# Fitting an antibody Fv to an acidic face of an SCP2 domain

This site posed a problem of mixed chemistry: carboxylates, which are costly to strip of water, lay among nonpolar side chains and an arginine, across helices, strands and loops. The target was an SCP2 sterol-binding domain-containing protein from a Deltaproteobacteria bacterium.

Target sequence: MLGDTKAKGGKKLMSVSTPREFMVDVLPAKLNADPARLAGLDVSILLNIKGDEGGDWVIRIKEQKVEVYEGEIDKPTINIKIKDSDYVKLVNGELSGPRAFMTGKLKFKGDMSAALKLQKLGII

Starting Fv: VH: EVQLQQSGPELVKPGASVKMSCKASGYTFTEHRMHWVKQKPGQGLEWIGFISPKSGNIKYNEKFKGKATLTSDKSSSTAYMELSSLTSKDSAVYYCARDSGPKLGLDYWGQGTTLTVSS VL: DVLMTQTPLSLPVSLGDQASISCRSSQSLTKFNGEPLLEWYLQKPGQSPKLLIYKVSNRFSGVPDRFSGSGSGTDFTLKISRVEAEDLGVYYCFQGRFSHRTFGGGTKLEIK

Modelled complex:
Amino acid sequence: MLGDTKAKGGKKLMSVSTPREFMVDVLPAKLNADPARLAGLDVSILLNIKGDEGGDWVIRIKEQKVEVYEGEIDKPTINIKIKDSDYVKLVNGELSGPRAFMTGKLKFKGDMSAALKLQKLGII
Amino acid sequence: EVQLQQSGPELVKPGASVKMSCKASGYTFTEHRMHWVKQKPGQGLEWIGFISPKSGNIKYNEKFKGKATLTSDKSSSTAYMELSSLTSKDSAVYYCARDSGPKLGLDYWGQGTTLTVSS
Amino acid sequence: DVLMTQTPLSLPVSLGDQASISCRSSQSLTKFNGEPLLEWYLQKPGQSPKLLIYKVSNRFSGVPDRFSGSGSGTDFTLKISRVEAEDLGVYYCFQGRFSHRTFGGGTKLEIK
Repeated sequence: MLGDTKAKGGKKLMSVSTPREFMVDVLPAKLNADPARLAGLDVSILLNIKGDEGGDWVIRIKEQKVEVYEGEIDKPTINIKIKDSDYVKLVNGELSGPRAFMTGKLKFKGDMSAALKLQKLGII
Repeated sequence: EVQLQQSGPELVKPGASVKMSCKASGYTFTEHRMHWVKQKPGQGLEWIGFISPKSGNIKYNEKFKGKATLTSDKSSSTAYMELSSLTSKDSAVYYCARDSGPKLGLDYWGQGTTLTVSS
Repeated sequence: DVLMTQTPLSLPVSLGDQASISCRSSQSLTKFNGEPLLEWYLQKPGQSPKLLIYKVSNRFSGVPDRFSGSGSGTDFTLKISRVEAEDLGVYYCFQGRFSHRTFGGGTKLEIK
């Protein structure tokens, strides 16, 4: 997806400055606004974000509901690792998921099918 | 049931160090961060920091960096806080509190450990 | 650091009155339409604090429905519709929006 600002001079896209802003202010509201997109998902994501603005985040999707909290879990469906600045670029649309993965900026353990679903949901 | 049992009161001299404990039971210790909170006599609550017992990751309130050291022992389900270079300003009740995780609140608190720093 | 300012510092009431406690943050706790990580705690005399409200308006388990929270941005309010004796103590707001957490200074609810 192109996350860059497309409208010149007239419209400014909303963006986050830290991963925490995305996890707290954006992601839960975004996903819970359209529960149909979550149908059939029963997954847990461990997102380890490195850097001073990073943290360890759990995203739990079950029964068309999303919970996002700071913490860890033992056996996530997928574990993703990324630097704080790269994650900000990724969720702001300044870095694509495929490019981040191919260049080693985004690493994950888990099924590629699950990773692609997370990309479509805007988690990565 | 979730319980946090804190170590008993401490009376120490200025300049010394003290290490207090918070033993957790009734839940999976490694799945919940443990926070520490200071309360001076007759005053409000002040957040010190937390530790993630599984990863060992720690976040400190900047005011307490160099003063407080947070550790944990997964095998005993116990969190620890060490306070160094003690002064009378460190006299307070110290609480441990469990991070609920999914609800994002501090849902269970220990009974508090009273620290008195006196000559 | 985010400063959390509570008013009033002391709130004398008669039993049965409505009480309203204000918490103001020095920075917005929301940047977008997400729910702020703003919590309320009650500390009764001689006790540890107890969670009352999380994410601005959600009552924690066992908290009576006479407690309600509201607010957005920098301004948040805890209301008690009919104060009972068991509600007396010190109320603290708390923000988790930023990595460093902060408590408000506290509001003592006491009998007039």

All structures and outcomes here were computed predictions, unverified by measurement. Binder residues are marked heavy or light and numbered sequentially along each chain; unmarked residues belong to the target. Each candidate was built on the incumbent, the best design so far, and its edits were carried forward only if it took over.

## Heavy Leu104→Ser / light Lys31→Glu

This pair counted as neutral for predicted binding. Heavy Ser104, in CDR-H3, gave up leucine's contact with Tyr69. Light Glu31, in CDR-L1, lost lysine's salt bridge to Glu21 and hydrogen bond to the Ser15 backbone, and only grazed Val24. A new hydrogen bond from heavy Ser52 to Glu72 may have helped compensate.

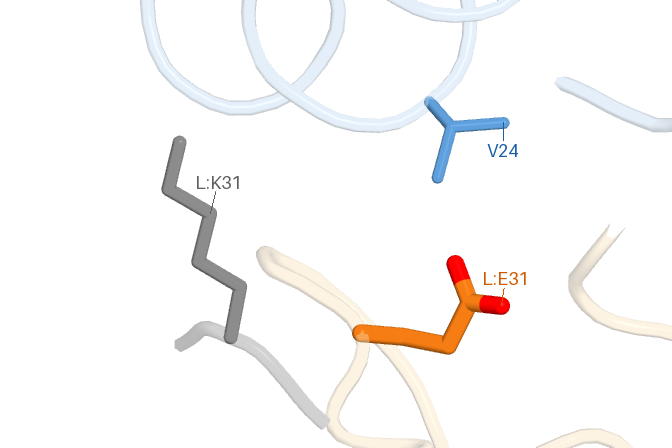
Light Lys31→Glu near Val24, with the old binder overlaid on the new pose, the old side chain gray, the new orange and target residues blue. In every panel, a dashed line is a polar contact in that particular model; only those that persist from model to model count as bonds in the text.

## Light Lys31→His / light Arg97→Ile

These edits were probably a neutral change in modelled binding. Light His31 lost the bridge to Glu21, while light Ile97, in CDR-L3, lost bridges to Glu21 and Asp25 but kept its backbone bond to Arg20. The pose shifted, and new CDR-H2 contacts with Asn48, Lys50 and Glu72 possibly offset the losses.

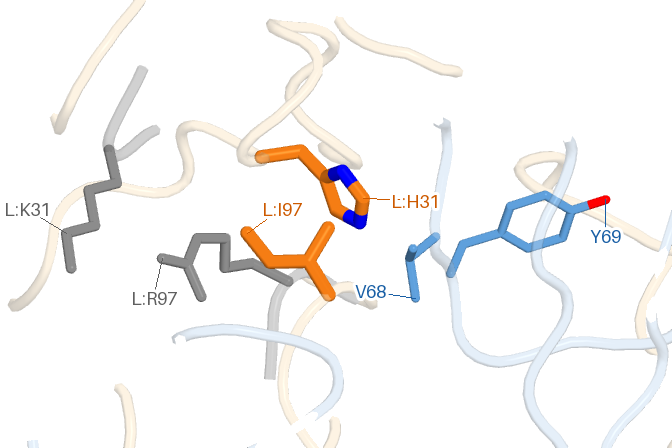
Light Lys31→His / light Arg97→Ile with Val68 and Tyr69, the old binder overlaid on the new pose.

## Heavy Leu104→Tyr

Following this edit, the Fv was predicted to bind far more strongly and became the incumbent. Like leucine, heavy Tyr104 lay against Tyr69, but it also hydrogen-bonded to the Val68 backbone. A ring carrying a hydroxyl apparently suited a strand offering both nonpolar surface and an available backbone partner.

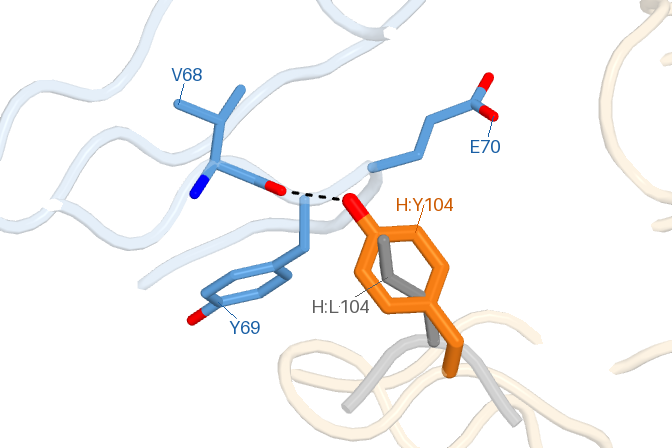
Heavy Leu104→Tyr beside Val68, Tyr69 and Glu70.

## Light Gly96→Asp / light Arg101→Gly

This CDR-L3 pair came out neutral for predicted binding. Light Asp96 kept the backbone bond to Arg20 and added a salt bridge to it. Removing light Arg101 took a positive charge away from Arg20 but sacrificed a bridge to Glu70, so gains and losses plausibly cancelled.

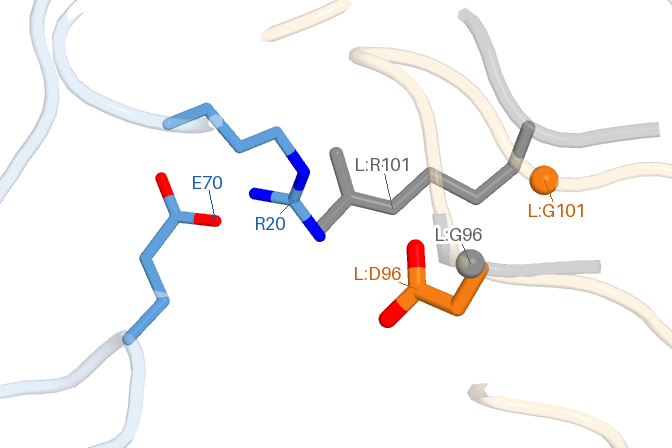
Light Gly96→Asp / light Arg101→Gly with Arg20 and Glu70.

## Heavy Glu31→Asn / light Lys31→His

The prediction marked this candidate as probably a worse binder. Heavy Asn31, in CDR-H1, removed a like charge near Asp74, but also lost contact with Ile73's surface in all but a grazing sense, along with a bond to the Asp74 backbone. Light His31 exchanged the Glu21 bridge for contact with Val24, and neighbouring contacts with Asp25 and Val26 disappeared.

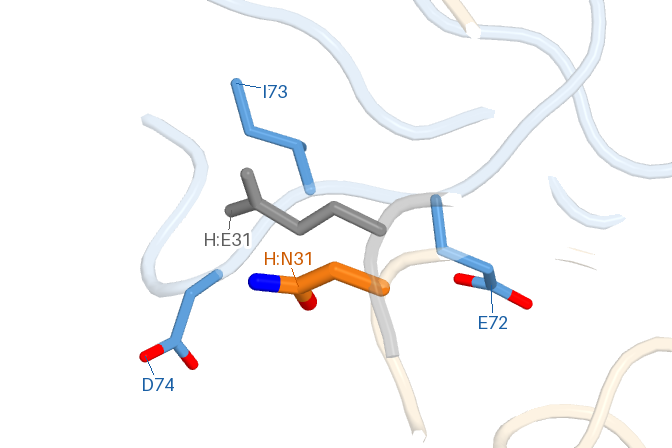
Heavy Glu31→Asn near Glu72, Ile73 and Asp74.

## Heavy Phe50→Leu / light Gly34→Tyr

Following these edits, modelled binding was weaker. Heavy Leu50, in CDR-H2, lost a marginal contact with Glu70. Light Tyr34 rested against Val24 and Asp25 but lacked glycine's backbone-to-backbone bond with Asp25. Glycine may have allowed CDR-L1 a close approach that a side chain disturbed.

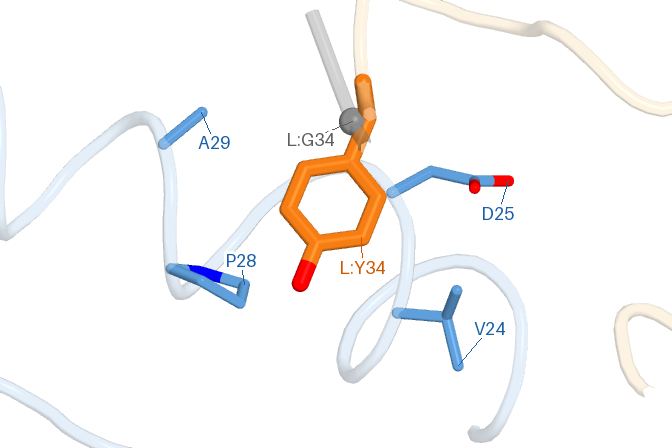
Light Gly34→Tyr beside Val24, Asp25, Pro28 and Ala29.

## Heavy Thr30→Tyr / light Leu37→Gly

This pair lost by a wide margin in predicted binding. Heavy Tyr30 gave up threonine's hydrogen bond to Asp74, and light Gly37 had no side chain to cover Val24. The light Lys31 bridge to Glu21 also broke. Both chains lost contacts, so neither edit could be singled out.

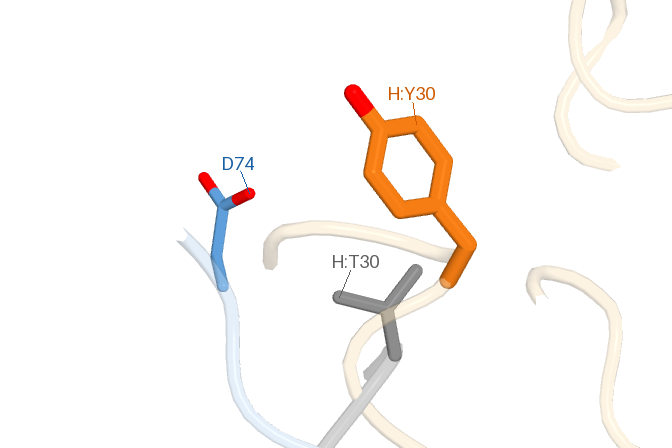
Heavy Thr30→Tyr near Asp74.

## Heavy Arg33→Leu / light Lys31→Thr

This candidate was modelled as probably a worse binder. Heavy Leu33, in CDR-H1, sat against Glu70 and Gly71 without arginine's salt bridge, although heavy Lys59 now bridged to Glu70. Light Thr31 traded Glu21 for Val24, while light Gly34 let go of Asp25 and light Leu37 of Val24.

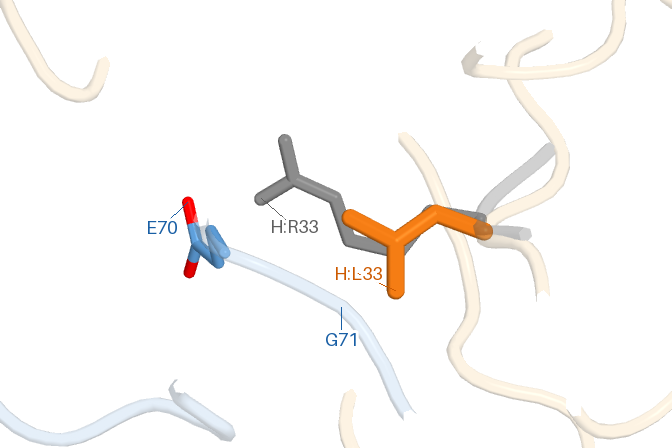
Heavy Arg33→Leu beside Glu70 and Gly71.

## Heavy Lys54→Arg / light Gly34→Asp

Following these edits, the Fv was expected to bind far more weakly. Heavy Arg54, in CDR-H2, kept lysine's contacts and added a salt bridge to Glu72 and a bond to the Asp74 backbone. Light Asp34, however, lost the backbone bond to Asp25. Placing a carboxylate by that acidic helix seemed the likelier cause.

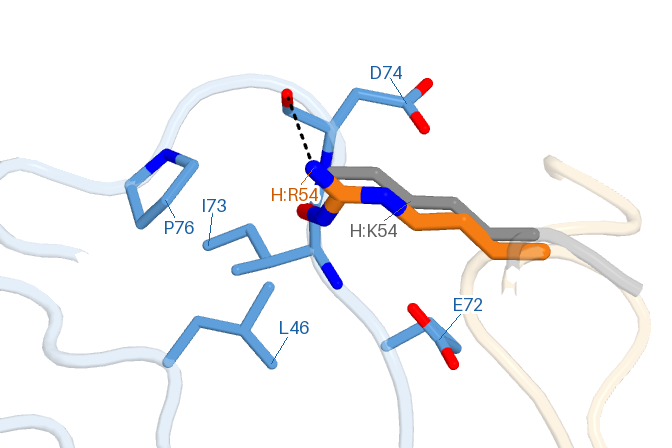
Heavy Lys54→Arg with Glu72, Ile73 and Asp74.

## Heavy Ser55→Lys / light Phe32→Leu

This pair was a large loss for predicted binding. Heavy Lys55 forfeited serine's hydrogen bonds to Asp56 and Glu72 and formed no salt bridge despite its charge. Light Phe32 had nestled among Met14, Val16, Asp25 and Val26, whereas leucine reached only Met14.

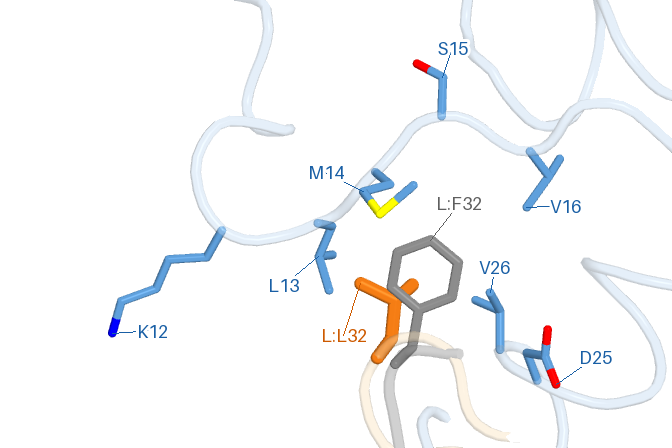
Light Phe32→Leu with Met14, Val16, Asp25 and Val26.

## Light Lys31→Thr

Alone, this edit probably made a worse binder in the model. Contact with Val24 again replaced the Glu21 bridge, and light Gly34 and light Leu37 again lost their partners. Lysine seemed to help seat CDR-L1, and its removal could have accounted for the earlier result with heavy Arg33→Leu.

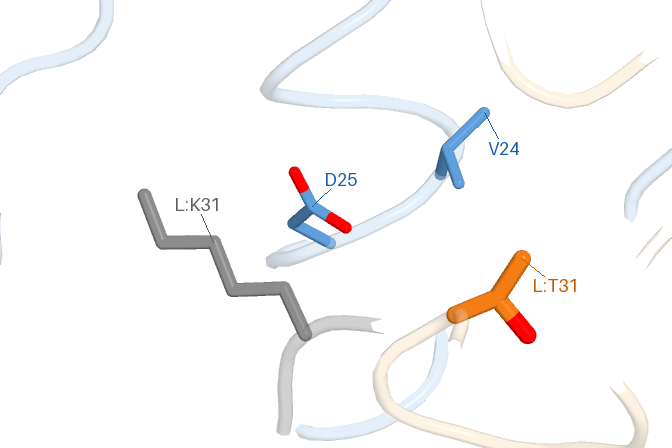
Light Lys31→Thr near Val24 and Asp25, the old binder overlaid on the new pose.

## Heavy Ser52→Asn / heavy Lys54→Thr

Following these CDR-H2 edits, predicted binding was stronger, and the candidate became the incumbent. Heavy Asn52 kept serine's hydrogen bond to Asp56 and added another to Glu72. Heavy Thr54 stayed against Glu72 but lost the bond to the Ile73 backbone. An amide spanning both acids may have outweighed that loss, though neither edit was tested alone.

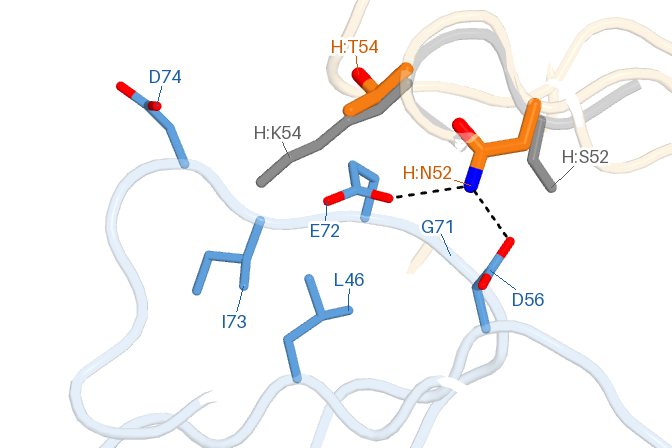
Heavy Ser52→Asn / heavy Lys54→Thr with Asp56, Glu72 and Ile73.

## Light Lys31→Thr on the new incumbent

Here too the edit was a loser for predicted binding. The Glu21 bridge vanished and the Fv adopted a different pose, with light Thr31 against Ile73. This again suggested that lysine helped orient the binder.

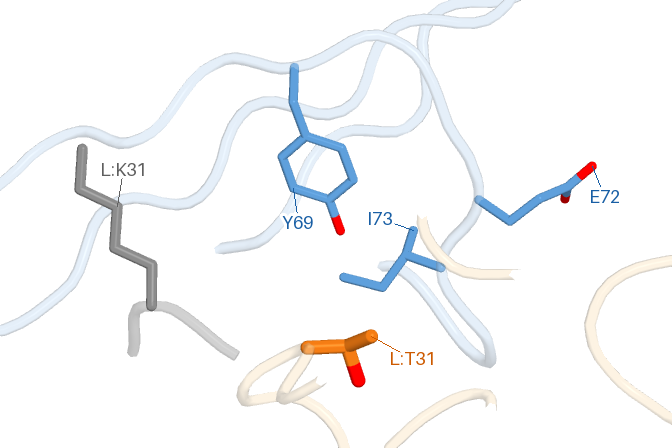
Light Lys31→Thr with Tyr69, Glu72 and Ile73, the old binder overlaid on the new pose.

## Light Phe32→Val

This candidate was computed to be a far worse binder. Valine met Leu2 instead of Met14, Val16, Asp25 and Val26, and light Gly34 lost its bond to Asp25. The short, branched side chain apparently could not fill the space the ring had occupied.

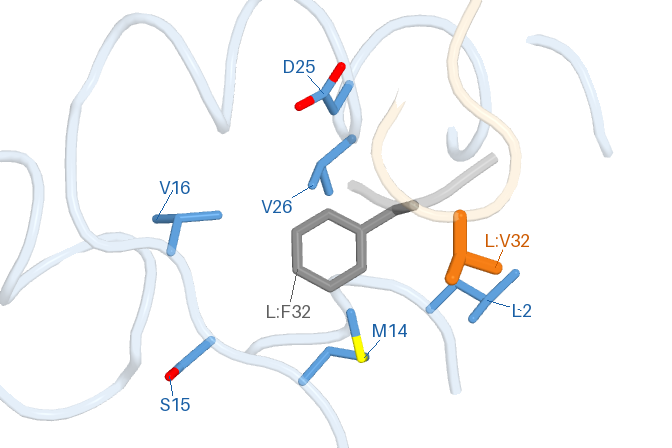
Light Phe32→Val with Leu2, Met14, Val16, Asp25 and Val26.

## Heavy Ser55→Gly

Following this edit, the Fv was predicted to bind more weakly. Serine had hydrogen-bonded to Asp56, while glycine made no lasting contact. The missing hydroxyl was the simplest explanation, though added loop flexibility may have contributed.

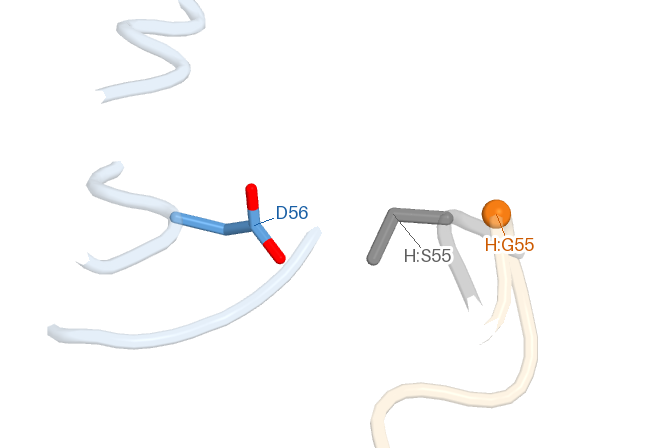
Heavy Ser55→Gly near Asp56.

## Heavy Arg33→Leu / light Gly96→Ser

This pair was a winner for predicted binding and became the incumbent. Heavy Leu33 dropped the Glu70 bridge and lay against Glu70 and Gly71, while light Ser96 kept the backbone bond to Arg20. Heavy Phe50 closed onto Glu70, heavy Pro102 reached Glu67, and the light Lys31 backbone bonded to Asp25. A closer overall fit may have repaid the lost bridge, but the edits' shares were unresolved.

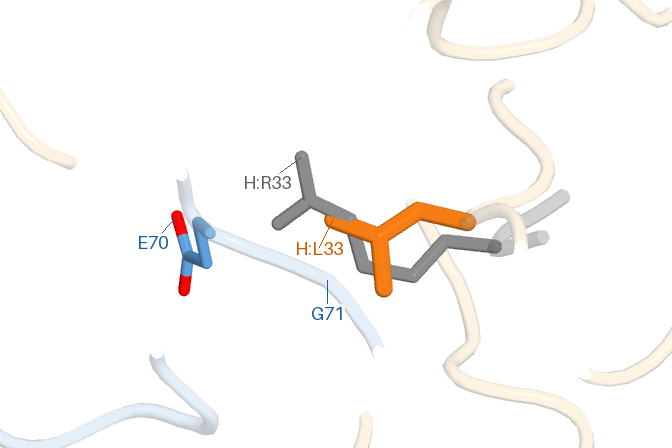
Heavy Arg33→Leu with Glu70 and Gly71.

## Heavy Phe50→Trp / light Phe98→Leu

The prediction marked this candidate as probably a worse binder. Heavy Trp50, perhaps too bulky, only brushed Glu70, where phenylalanine had fitted closely. Light position 98 skimmed Arg20 both before and after. Light Lys31, light Phe32 and light Asn33 lost backbone bonds to Asp25, which the edited residues' own contacts did not explain.

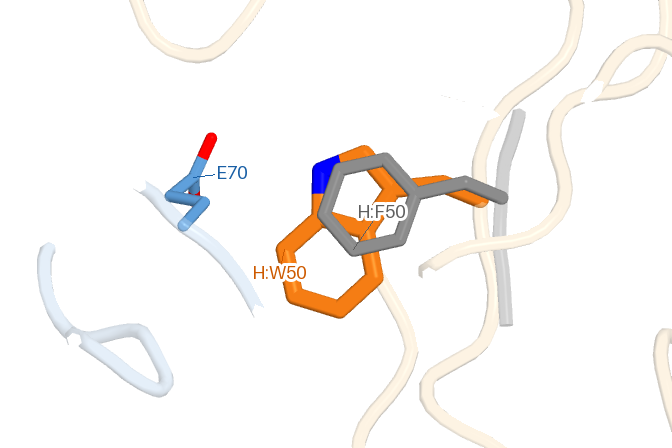
Heavy Phe50→Trp near Glu70.

## The resulting design and what the target favored

The best design combined heavy Arg33→Leu / heavy Ser52→Asn / heavy Lys54→Thr / heavy Leu104→Tyr / light Gly96→Ser. It was predicted to bind far better than the start, with a confidently modelled interface.

Final Fv: VH: EVQLQQSGPELVKPGASVKMSCKASGYTFTEHLMHWVKQKPGQGLEWIGFINPTSGNIKYNEKFKGKATLTSDKSSSTAYMELSSLTSKDSAVYYCARDSGPKYGLDYWGQGTTLTVSS VL: DVLMTQTPLSLPVSLGDQASISCRSSQSLTKFNGEPLLEWYLQKPGQSPKLLIYKVSNRFSGVPDRFSGSGSGTDFTLKISRVEAEDLGVYYCFQSRFSHRTFGGGTKLEIK

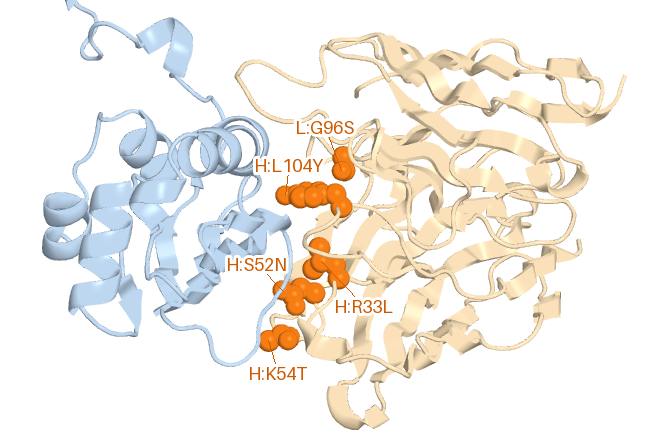
The final complex, with the target pale blue, the binder pale orange and side chains that differ from the start as orange spheres.

The predictions favored aromatic anchors, each supported by a single edit: heavy Tyr104 against Val24, Val68 and Tyr69, and light Phe32 among Met14, Val16 and Val26. Around Asp56 and Glu72 they favored small, neutral hydrogen-bond donors, as in heavy Asn52 and heavy Ser55. Glu70 accepted nonpolar heavy Leu33 and heavy Phe50 while light Arg101 supplied its countercharge.

Along the helix, the favored arrangement held the CDR-L1 backbone against Asp25, with lysine at light 31, glycine at light 34 and leucine at light 37, while light Arg97 bridged to Glu21 and Asp25. The predictions argued against smaller aliphatic residues at light 32, threonine at light 31 and glycine at heavy 55. Paired edits also cautioned against a bulky or acidic residue at light 34, and against assuming that extra positive charge would improve the fit to an acidic surface.